Side-chain replacements in a nanobody directed at dephospho-CoA kinase

The target was dephospho-CoA kinase from Bifidobacterium, possibly a single domain of it, with this sequence: MRIGLTGGIAAGKSTVAARLSELGALLIDYDALAHDVVRPGGVALPRIEVEFGSAVLNADGTLNRSWMADHVFGKDAQPDARARLDAIEHPLIYAEASLAEQLHPEARIIVHDVPLLAEVIDTIPFSFDHIITVEAPVCLRLERMTEERGMSLEQAEARIRHQSSEEERRAIADIVIDSVQPMARMMDQVNEVYQGFLAELDGAAA

The binder was a nanobody (VHH) of 113 residues, which began as: EVQLVESGGGVVQPGGSLRLSCVASRILTDRDRMAWYRQTPGNQRDWLATIGSRNRTNYADSVKGRFTVSRDNAKNTVYLQMNSLRPEDTALYYCRDVKSSYWGQGTLVTVSS

Folding the sequences together gives this model.
């Protein structure tokens, strides 16, 4: 059973992911995969060099993060620079996710933790049996980012603007978890959802 | 590829009810995610409701309690039951296959006296 997990930034997705993993799910963390494909010796680096030129690499072959900040993510970057980088990275991230599934044939429930799932729902090469979104009001998410994570308000607002809206995430989901409820109640909801997945697996075998 | 055909639109008085249908060209199962949207002239499509795995439903706040999404997999059909209709519900209504992002051509609902 393949589960998609998404949510608003700072909405509590990581807490839900941790609980699902504790209950026995294989967790595939797409943020970790994104880092892995561009680490020293990472599979994305040669393709990034072909696309953007040799300036993307330091002399030791590692990613030139200062150049990337200026020419892909900065205000002076070409308008399509981010999309060109994504076109390289996304197929490689998806290949790593597929490999993670193949390496764990014993896993009954696999959770793909995809922060930007709504943005890629029509291109991601996986079919999800269920999609969970974790939601909280924007004001609470801003508070968590500024007070608990140490972001400036401007940084926090920018992160929210670069993500899909709550409505867009709800539109693709069949399970919504509100993280404003007390922690114990939220954990009970996650437990019930997980037990429902196990029952579905046992019922499908019938 | 998937074709979706919406029907059941029409003219109705305020406070009235309509049931929209969306027939898919493929076999639908209880694992498919199907959604309803609407669009008024000059605006983007607004999400209304999703029916997902095991008939779990999710609604936009603007329609919760008035609209109900359901499906009949034997007929490859998704329904939107719209009750307590208001003039602001006047729109072109679309069905979407969420995974493939295929859309129908829409069915027009007009709520007027």
């Amino acid at each position: 059973m393949r589960i998609g997990l998404t949510g608003g930034i700072a909405a509590g997705k990581s807490t839900v992911a941790a609980r699902l993993s504790e209950l026995g799910a294989l967790l595939i963390d797409y943020d970790a995969l994104a880092h892995d494909v561009v680490r020293p010796g990472g599979v994305a680096l040669p393709r990034i060099e072909v696309e953007f030129g040799s300036a993307v690499l330091n002399a030791d072959g590692t990613l030139n993060r200062s150049w990337m900040a200026d020419h892909v993510f900065g205000k002076d970057a070409q308008p399509d620079a981010r999309a060109r980088l994504d076109a390289i990275e996304h197929p490689l991230i998806y290949a790593e996710a597929s490999l993670a599934e193949q390496l764990h044939p014993e896993a009954r429930i696999i959770v793909h933790d995809v922060p930007l799932l709504a943005e890629v729902i029509d291109t991601i090469p996986f079919s999800f049996d269920h999609i969970i979104t974790v939601e909280a009001p924007v004001c609470l998410r801003l508070e968590r980012m500024t007070e608990e994570r140490g972001m400036s308000l401007e940084q926090a607002e920018a992160r929210i603007r670069h993500q899909s809206s709550e409505e867009e995430r709800r539109a693709i989901a069949d399970i919504v978890i509100d993280s404003v409820q007390p922690m114990a109640r939220m954990m009970d909801q996650v437990n019930e959802v997980y037990q429902g997945f196990l029952a579905e697996l046992d019922g499908a075998a019938a | 590829e998937v074709q979706l055909v919406e029907s059941g639109g029409g003219v109705v008085q305020p406070g009235g009810s309509l049931r929209l249908s969306c027939v898919a060209s493929r076999i639908l199962t209880d694992r498919d995610r199907m959604a309803w949207y609407r669009q008024t002239p000059g605006n983007q499509r607004d999400w209304l409701a999703t029916i997902g795995s095991r008939n779990r439903t999710n609604y936009a706040d603007s329609v919760k309690g008035r609209f109900t999404v359901s499906r009949d997999n034997a007929k490859n059909t998704v329904y939107l039951q719209m009750n307590s209709l208001r003039p602001e519900d006047t729109a072109l209504y679309y069905c979407r296959d969420v995974k493939s992002s295929y859309w129908g051509q829409g069915t027009l609902v007009t709520v007027s006296s």

The site on the target took in a loop between I121 and D129, which led into a strand bearing H130 and I131. It also included a helix carrying E167, R170, A171 and I172, the following loop and strand from A173 to V176, and residues near the C-terminus, among them E200. The starting nanobody met this surface with all three CDRs and with framework residue W47, which lay against target E167, R170 and A171.

Residues were numbered sequentially along each chain, without an antibody numbering scheme. Each mutant was made from the running best and compared with it. All structures and changes in binding were computed, and none was checked by experiment.

1. The first mutant combined R33Q in CDR1 with S53T in CDR2. Binder R33 had hydrogen-bonded to the backbone of target F128 and rested on I131, while binder S53 had bonded to the backbone of D129 and lain against H130. The pair was strongly disfavored by the calculation and was discarded. No reliable pose emerged, so new contacts could not be assigned. Either the shorter reach of glutamine or the added methyl group of threonine could have been responsible.

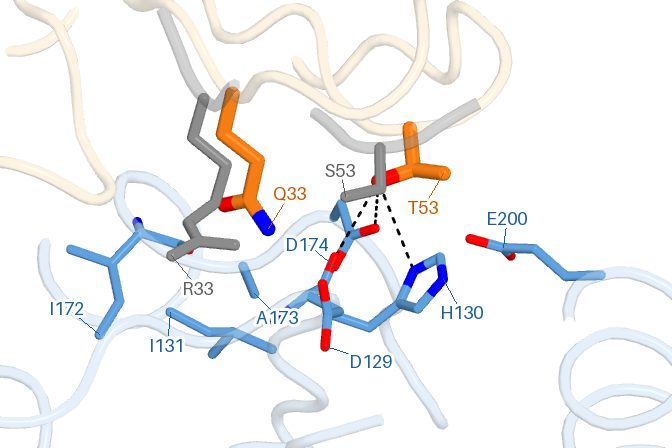
R33Q and S53T near target D129, H130, I131 and D174, with old side chains in gray, new ones in orange and target residues in blue. Dashes in these pictures mark polar contacts in a single prediction; the text follows the consensus of the predictions, so the two can differ.

2. G52S added a small polar side chain in CDR2, where glycine had only grazed target D174. Computed binding went down, and G52 was retained. The serine packed against D174, and binder R33 and K99 gained hydrogen bonds to the backbone of target D129 and F126, but binder S101 lost its contact with D122. These gains did not account for the decline, although even a small side chain here might have shifted how the nanobody sat.

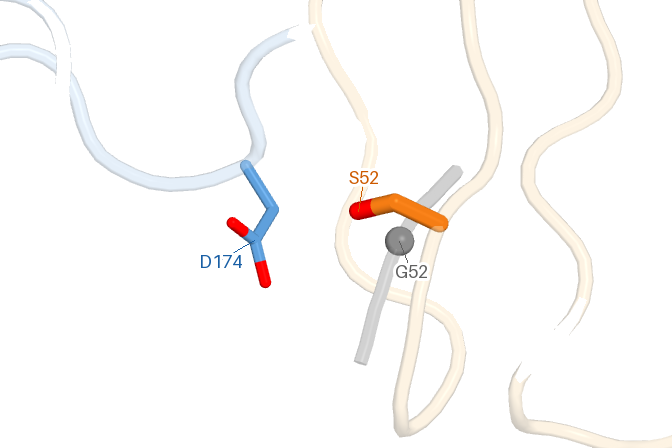
G52S beside target D174.

3. R54S shortened a CDR2 arginine that had packed against target E200 and formed a salt bridge with it. Predicted binding was essentially unchanged, and the starting design remained the running best. Serine made only glancing contact with H130 and E200. The salt bridge therefore seemed to contribute little, as often happens when water competes for both charges.

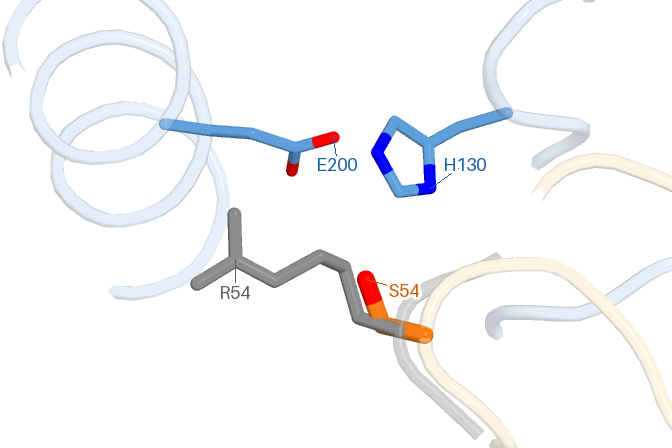
R54S with target H130 and E200.

4. R96S and S101F were introduced together in CDR3. Binder R96 had brushed target I121, and S101 had packed against D122. The mutant was far inferior by the score, and neither replacement was kept. The complex could not be modelled with confidence. A phenyl ring may have been a poor neighbor for the aspartate, or the arginine may have supported the CDR3 loop, but the two effects could not be separated.

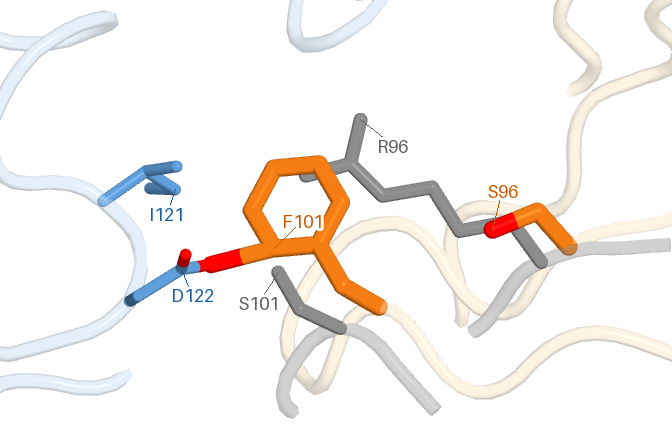
R96S and S101F near target I121 and D122.

5. R33S, made alone, replaced the CDR1 arginine that bonded to the backbone of target F128 and lay on I131. It was predicted to diminish binding greatly and was set aside. Again no dependable pose was found. Because nothing else had changed, the result pointed to position 33 itself, where serine was probably too short to supply the packing and polar contact needed.

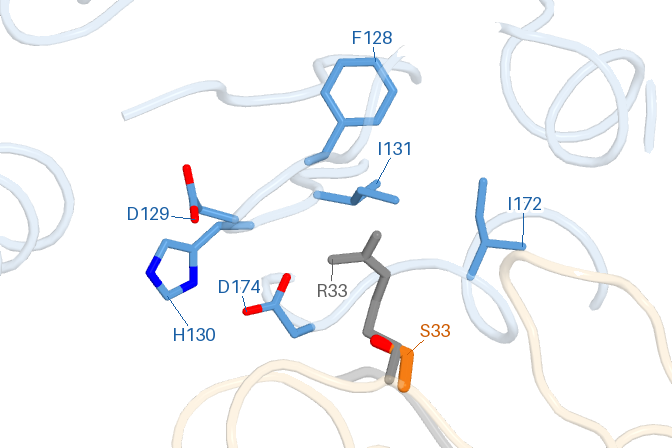
R33S among target F128, D129, H130, I131, I172 and D174.

6. R31K exchanged one basic residue for another in CDR1, where the arginine had formed a salt bridge with target D129. The calculation was indifferent to it, so R31 stayed. Lysine preserved the bridge, as its charge would suggest. Elsewhere, binder D61 paired with target R170 and binder K99 bonded to the backbone of I121, without any evident net benefit.

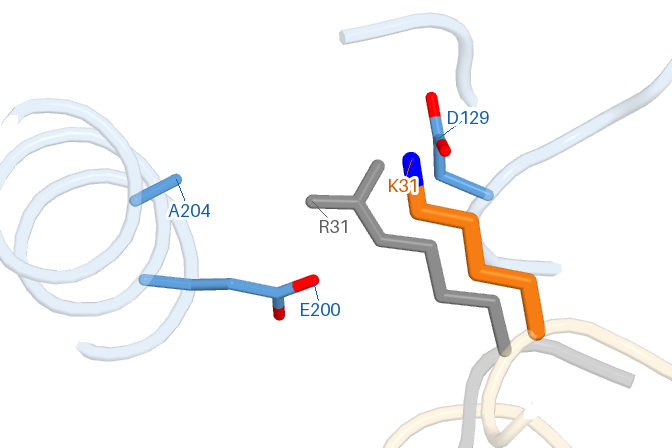
R31K with target D129, E200 and A204.

7. S53G removed the CDR2 side chain at a position that had hydrogen-bonded to the backbone of target D129 and packed against H130. The modelled interface improved, and this mutant became the running best. The backbone of G53 now formed a hydrogen bond with target D174, and binder R54 settled against H130. The D61 salt bridge to target R170 and the K99 bond to the I121 backbone also appeared, though both had accompanied the neutral R31K. The likelier explanation was that glycine, being small and flexible, let the CDR2 backbone approach D174.

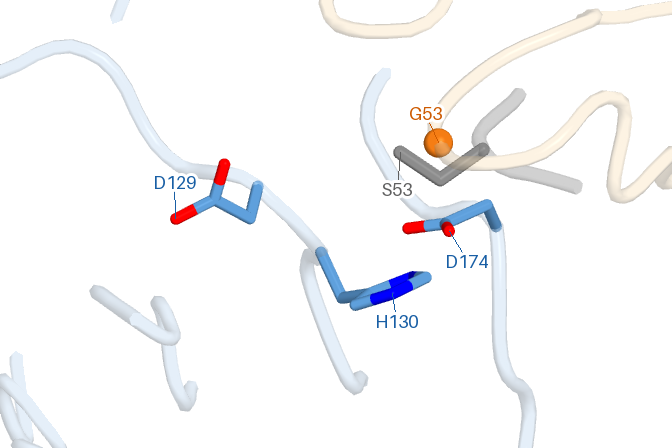
S53G near target D129, H130 and D174.

8. S101Y placed an aromatic ring in CDR3, where the serine of the running best only skimmed target D122. Computed binding fell sharply, and serine was retained. Tyrosine made no closer contact with D122. Binder R56 gained packing on target H130, but N58 lost a hydrogen bond to R170 and K99 lost its bond to the I121 backbone. The ring seemed to disturb the fit while adding little, a reading consistent with the earlier mutant containing F101.

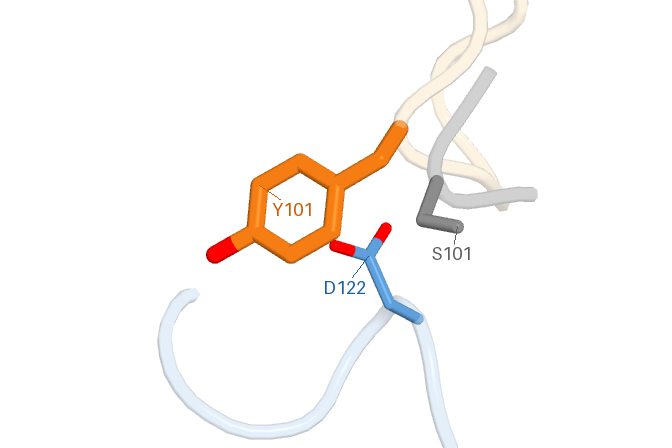
S101Y beside target D122.

9. G53E put a glutamate at the CDR2 position whose backbone bonded to target D174. The calculation disfavored it heavily, leaving the running best unchanged. No trustworthy pose was obtained. Glutamate would have brought both bulk and negative charge close to target D129 and D174, and either could have hindered the close approach that glycine allowed.

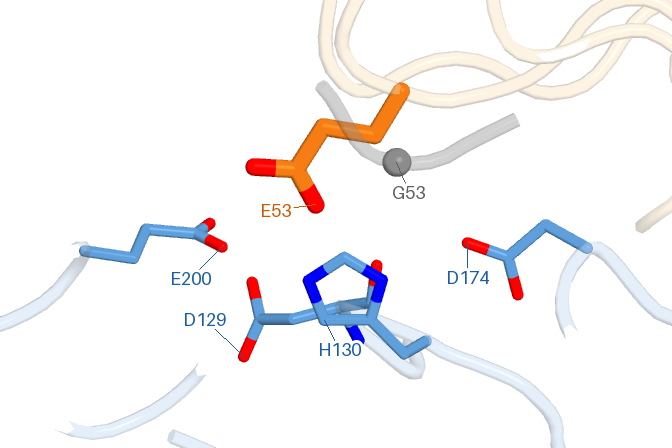
G53E with target D129, H130, D174 and E200.

10. R33L in CDR1 was paired with Y59W in CDR2. In the running best, binder R33 bonded to the backbone of target F128 and I172 and packed on I131, while the backbone of binder Y59 bonded to R170. The modelled interface deteriorated severely, and both replacements were dropped. The placement of the nanobody was too uncertain for contacts to be read. A leucine side chain cannot form hydrogen bonds, which offered one explanation, but the larger tryptophan could not be excluded as a cause.

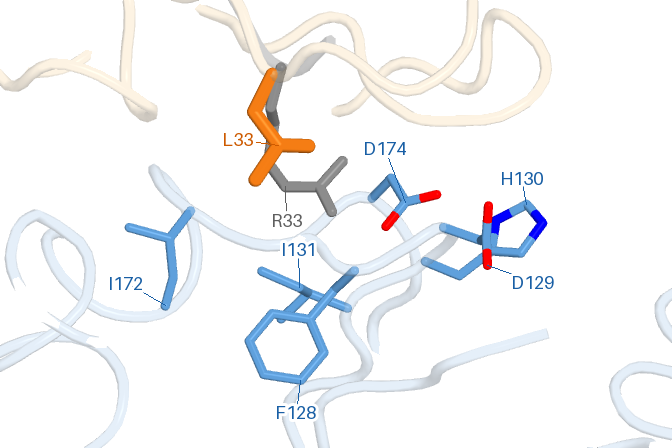
R33L, with the mutant laid onto the earlier design's pose, near target F128, I131, I172 and D174.

11. R33H substituted an imidazole ring for the same CDR1 arginine, with its bonds to the target F128 and I172 backbone and its packing on I131. This replacement was predicted to boost binding and was carried forward alongside G53. Histidine packed against target D174 and hydrogen-bonded to it. Binder R31 gained packing on D129 and the W47 backbone bonded to E167, while the bridge from binder D61 to target R170 was lost. Position 33 thus did not appear to require arginine. A sizeable polar group with a flat face seemed to suit it, a combination lacking in serine and leucine and only partly offered by the smaller amide of glutamine.

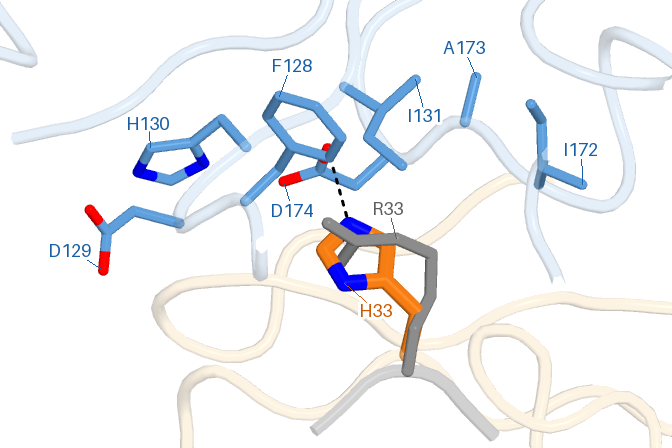
R33H among target F128, H130, I131, I172 and D174.

12. R31M removed the charge from the CDR1 residue that now both packed on target D129 and formed a salt bridge with it. Computed binding held roughly level, and the replacement was not adopted. Methionine kept the packing without the bridge. Binder H33 traded its hydrogen bond to target D174 for one to the I172 backbone, and S101 lost contact with D122. A positive charge at position 31 was apparently dispensable.

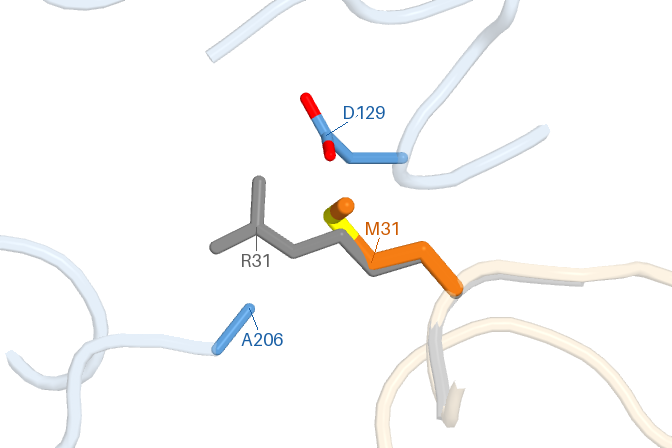
R31M with target D129 and A206.

13. R31D and D32K reversed neighboring charges in CDR1. Binder R31 had packed and paired with target D129, whereas D32 had made no persistent contact with the target. The mutant was inferior by the score and was not kept. D31 scarcely reached F128 and D129, and K32 found no steady partner. Binder K99 gained packing on target I121 and a bond to the F126 backbone, while S101 came away from D122. Since neutral methionine had been tolerated at position 31, repulsion between D31 and target D129 was a plausible cause, though it was not tested alone.

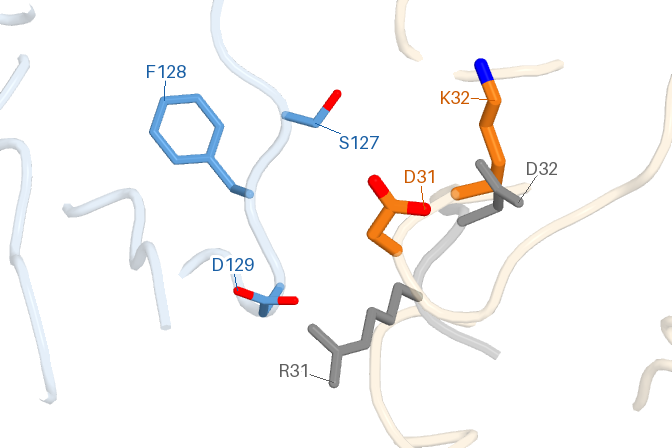
R31D and D32K near target S127, F128 and D129.

14. D32K was next combined with S100T in CDR3. Binder D32 had lacked a stable target contact, and S100 had only grazed D122. Computed binding went up substantially, and this mutant became the running best. K32 hydrogen-bonded to target S127 and formed a salt bridge with D129, which R31 no longer engaged. Binder D30 also bonded to S127, H33 bonded to the I131 backbone, and K99 packed on I121. T100 remained marginal to D122. The contacts suggested that CDR1 had found a better fit around the lysine, but neither replacement was made singly, and K32 had not engaged when its neighbor was D31.

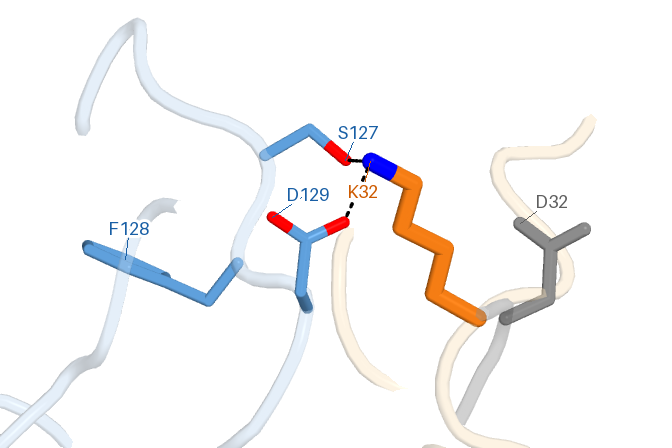
D32K with target S127, F128 and D129.

15. D30Q replaced the CDR1 aspartate that hydrogen-bonded to target S127 with a longer, neutral residue. It was predicted to diminish binding markedly, and D30 was retained. Glutamine made only faint contact with S127. Binder K32 also lost its bond to S127, H33 its bond to the I131 backbone, and K99 its packing on I121. The spread of these losses suggested that the short carboxylate helped hold the surrounding contacts in register.

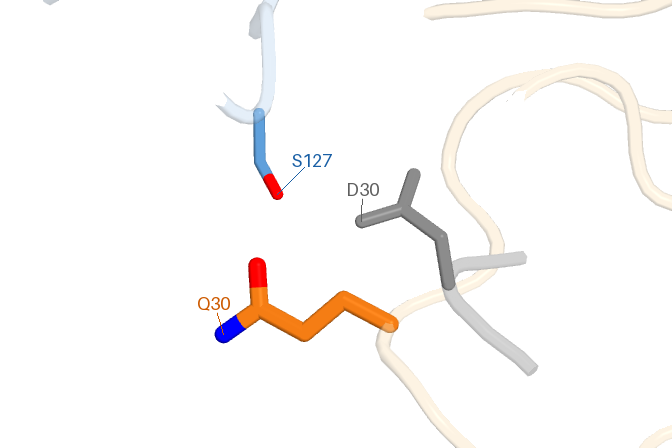
D30Q beside target S127.

16. R54L in CDR2 was combined with T100N in CDR3. Binder R54 had packed on target H130 and E200, and T100 had lightly touched D122. The calculation disfavored the pair, and the running best stood. Leucine kept only the E200 packing, and asparagine remained peripheral to D122. In CDR1, D30 and K32 lost their bonds to target S127, and R31 took back the D129 salt bridge from K32. That rearrangement may have underlain the decline, but the contacts did not reveal which replacement prompted it.

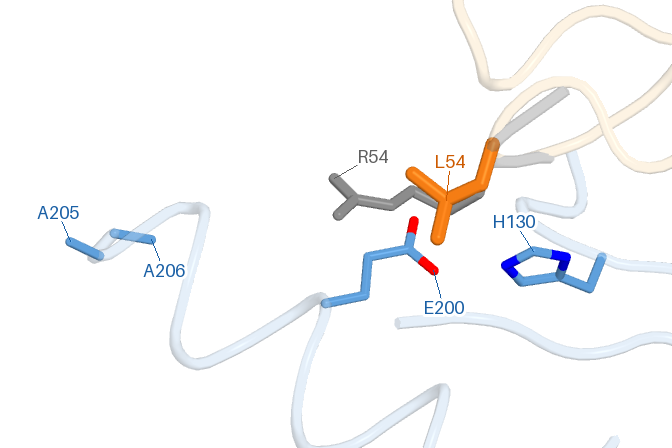
R54L with target H130, E200, A205 and A206.

The best design overall was mutant 14, which carried D32K, R33H, S53G and S100T. Its interface was modelled with confidence, and its predicted binding was far better than that of the starting nanobody. Its sequence was: EVQLVESGGGVVQPGGSLRLSCVASRILTDRKHMAWYRQTPGNQRDWLATIGGRNRTNYADSVKGRFTVSRDNAKNTVYLQMNSLRPEDTALYYCRDVKTSYWGQGTLVTVSS

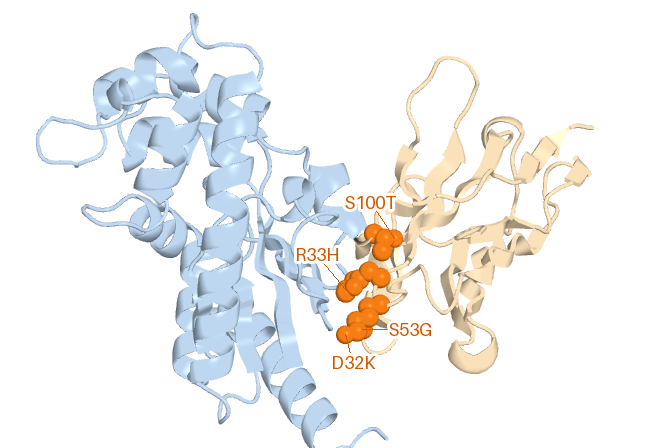
The whole final complex, with the target in pale blue, the binder in pale orange and the side chains that differ from the start as orange spheres.

Taken together, the predictions favored a polar CDR1 fitted to the target surface from S127 to I131. This meant a short acid at binder position 30 bonding to S127, a lysine at 32 reaching S127 and D129, and a histidine at 33 lying against H130, I131 and D174. The lysine was favored only in company with R31 and T100. In CDR2, glycine was preferred at both 52 and 53, next to target D174. Binder W47, T50, R56, N58 and Y59 covered the target from E167 to V176, while V98 packed on I172 and K99 bonded to the I121 and I124 backbone. Of these supporting residues, only Y59 was ever replaced, and never alone, so their requirements remained open.

The salt bridges from binder positions 31 and 54 appeared to matter little, since methionine and serine, respectively, were tolerated there in earlier designs. The predictions argued against glutamine at 30, serine at 33 or 52, glutamate at 53 and tyrosine at 101. With less certainty, because they were tried only in pairs, they also argued against aspartate at 31, glutamine or leucine at 33 and phenylalanine at 101.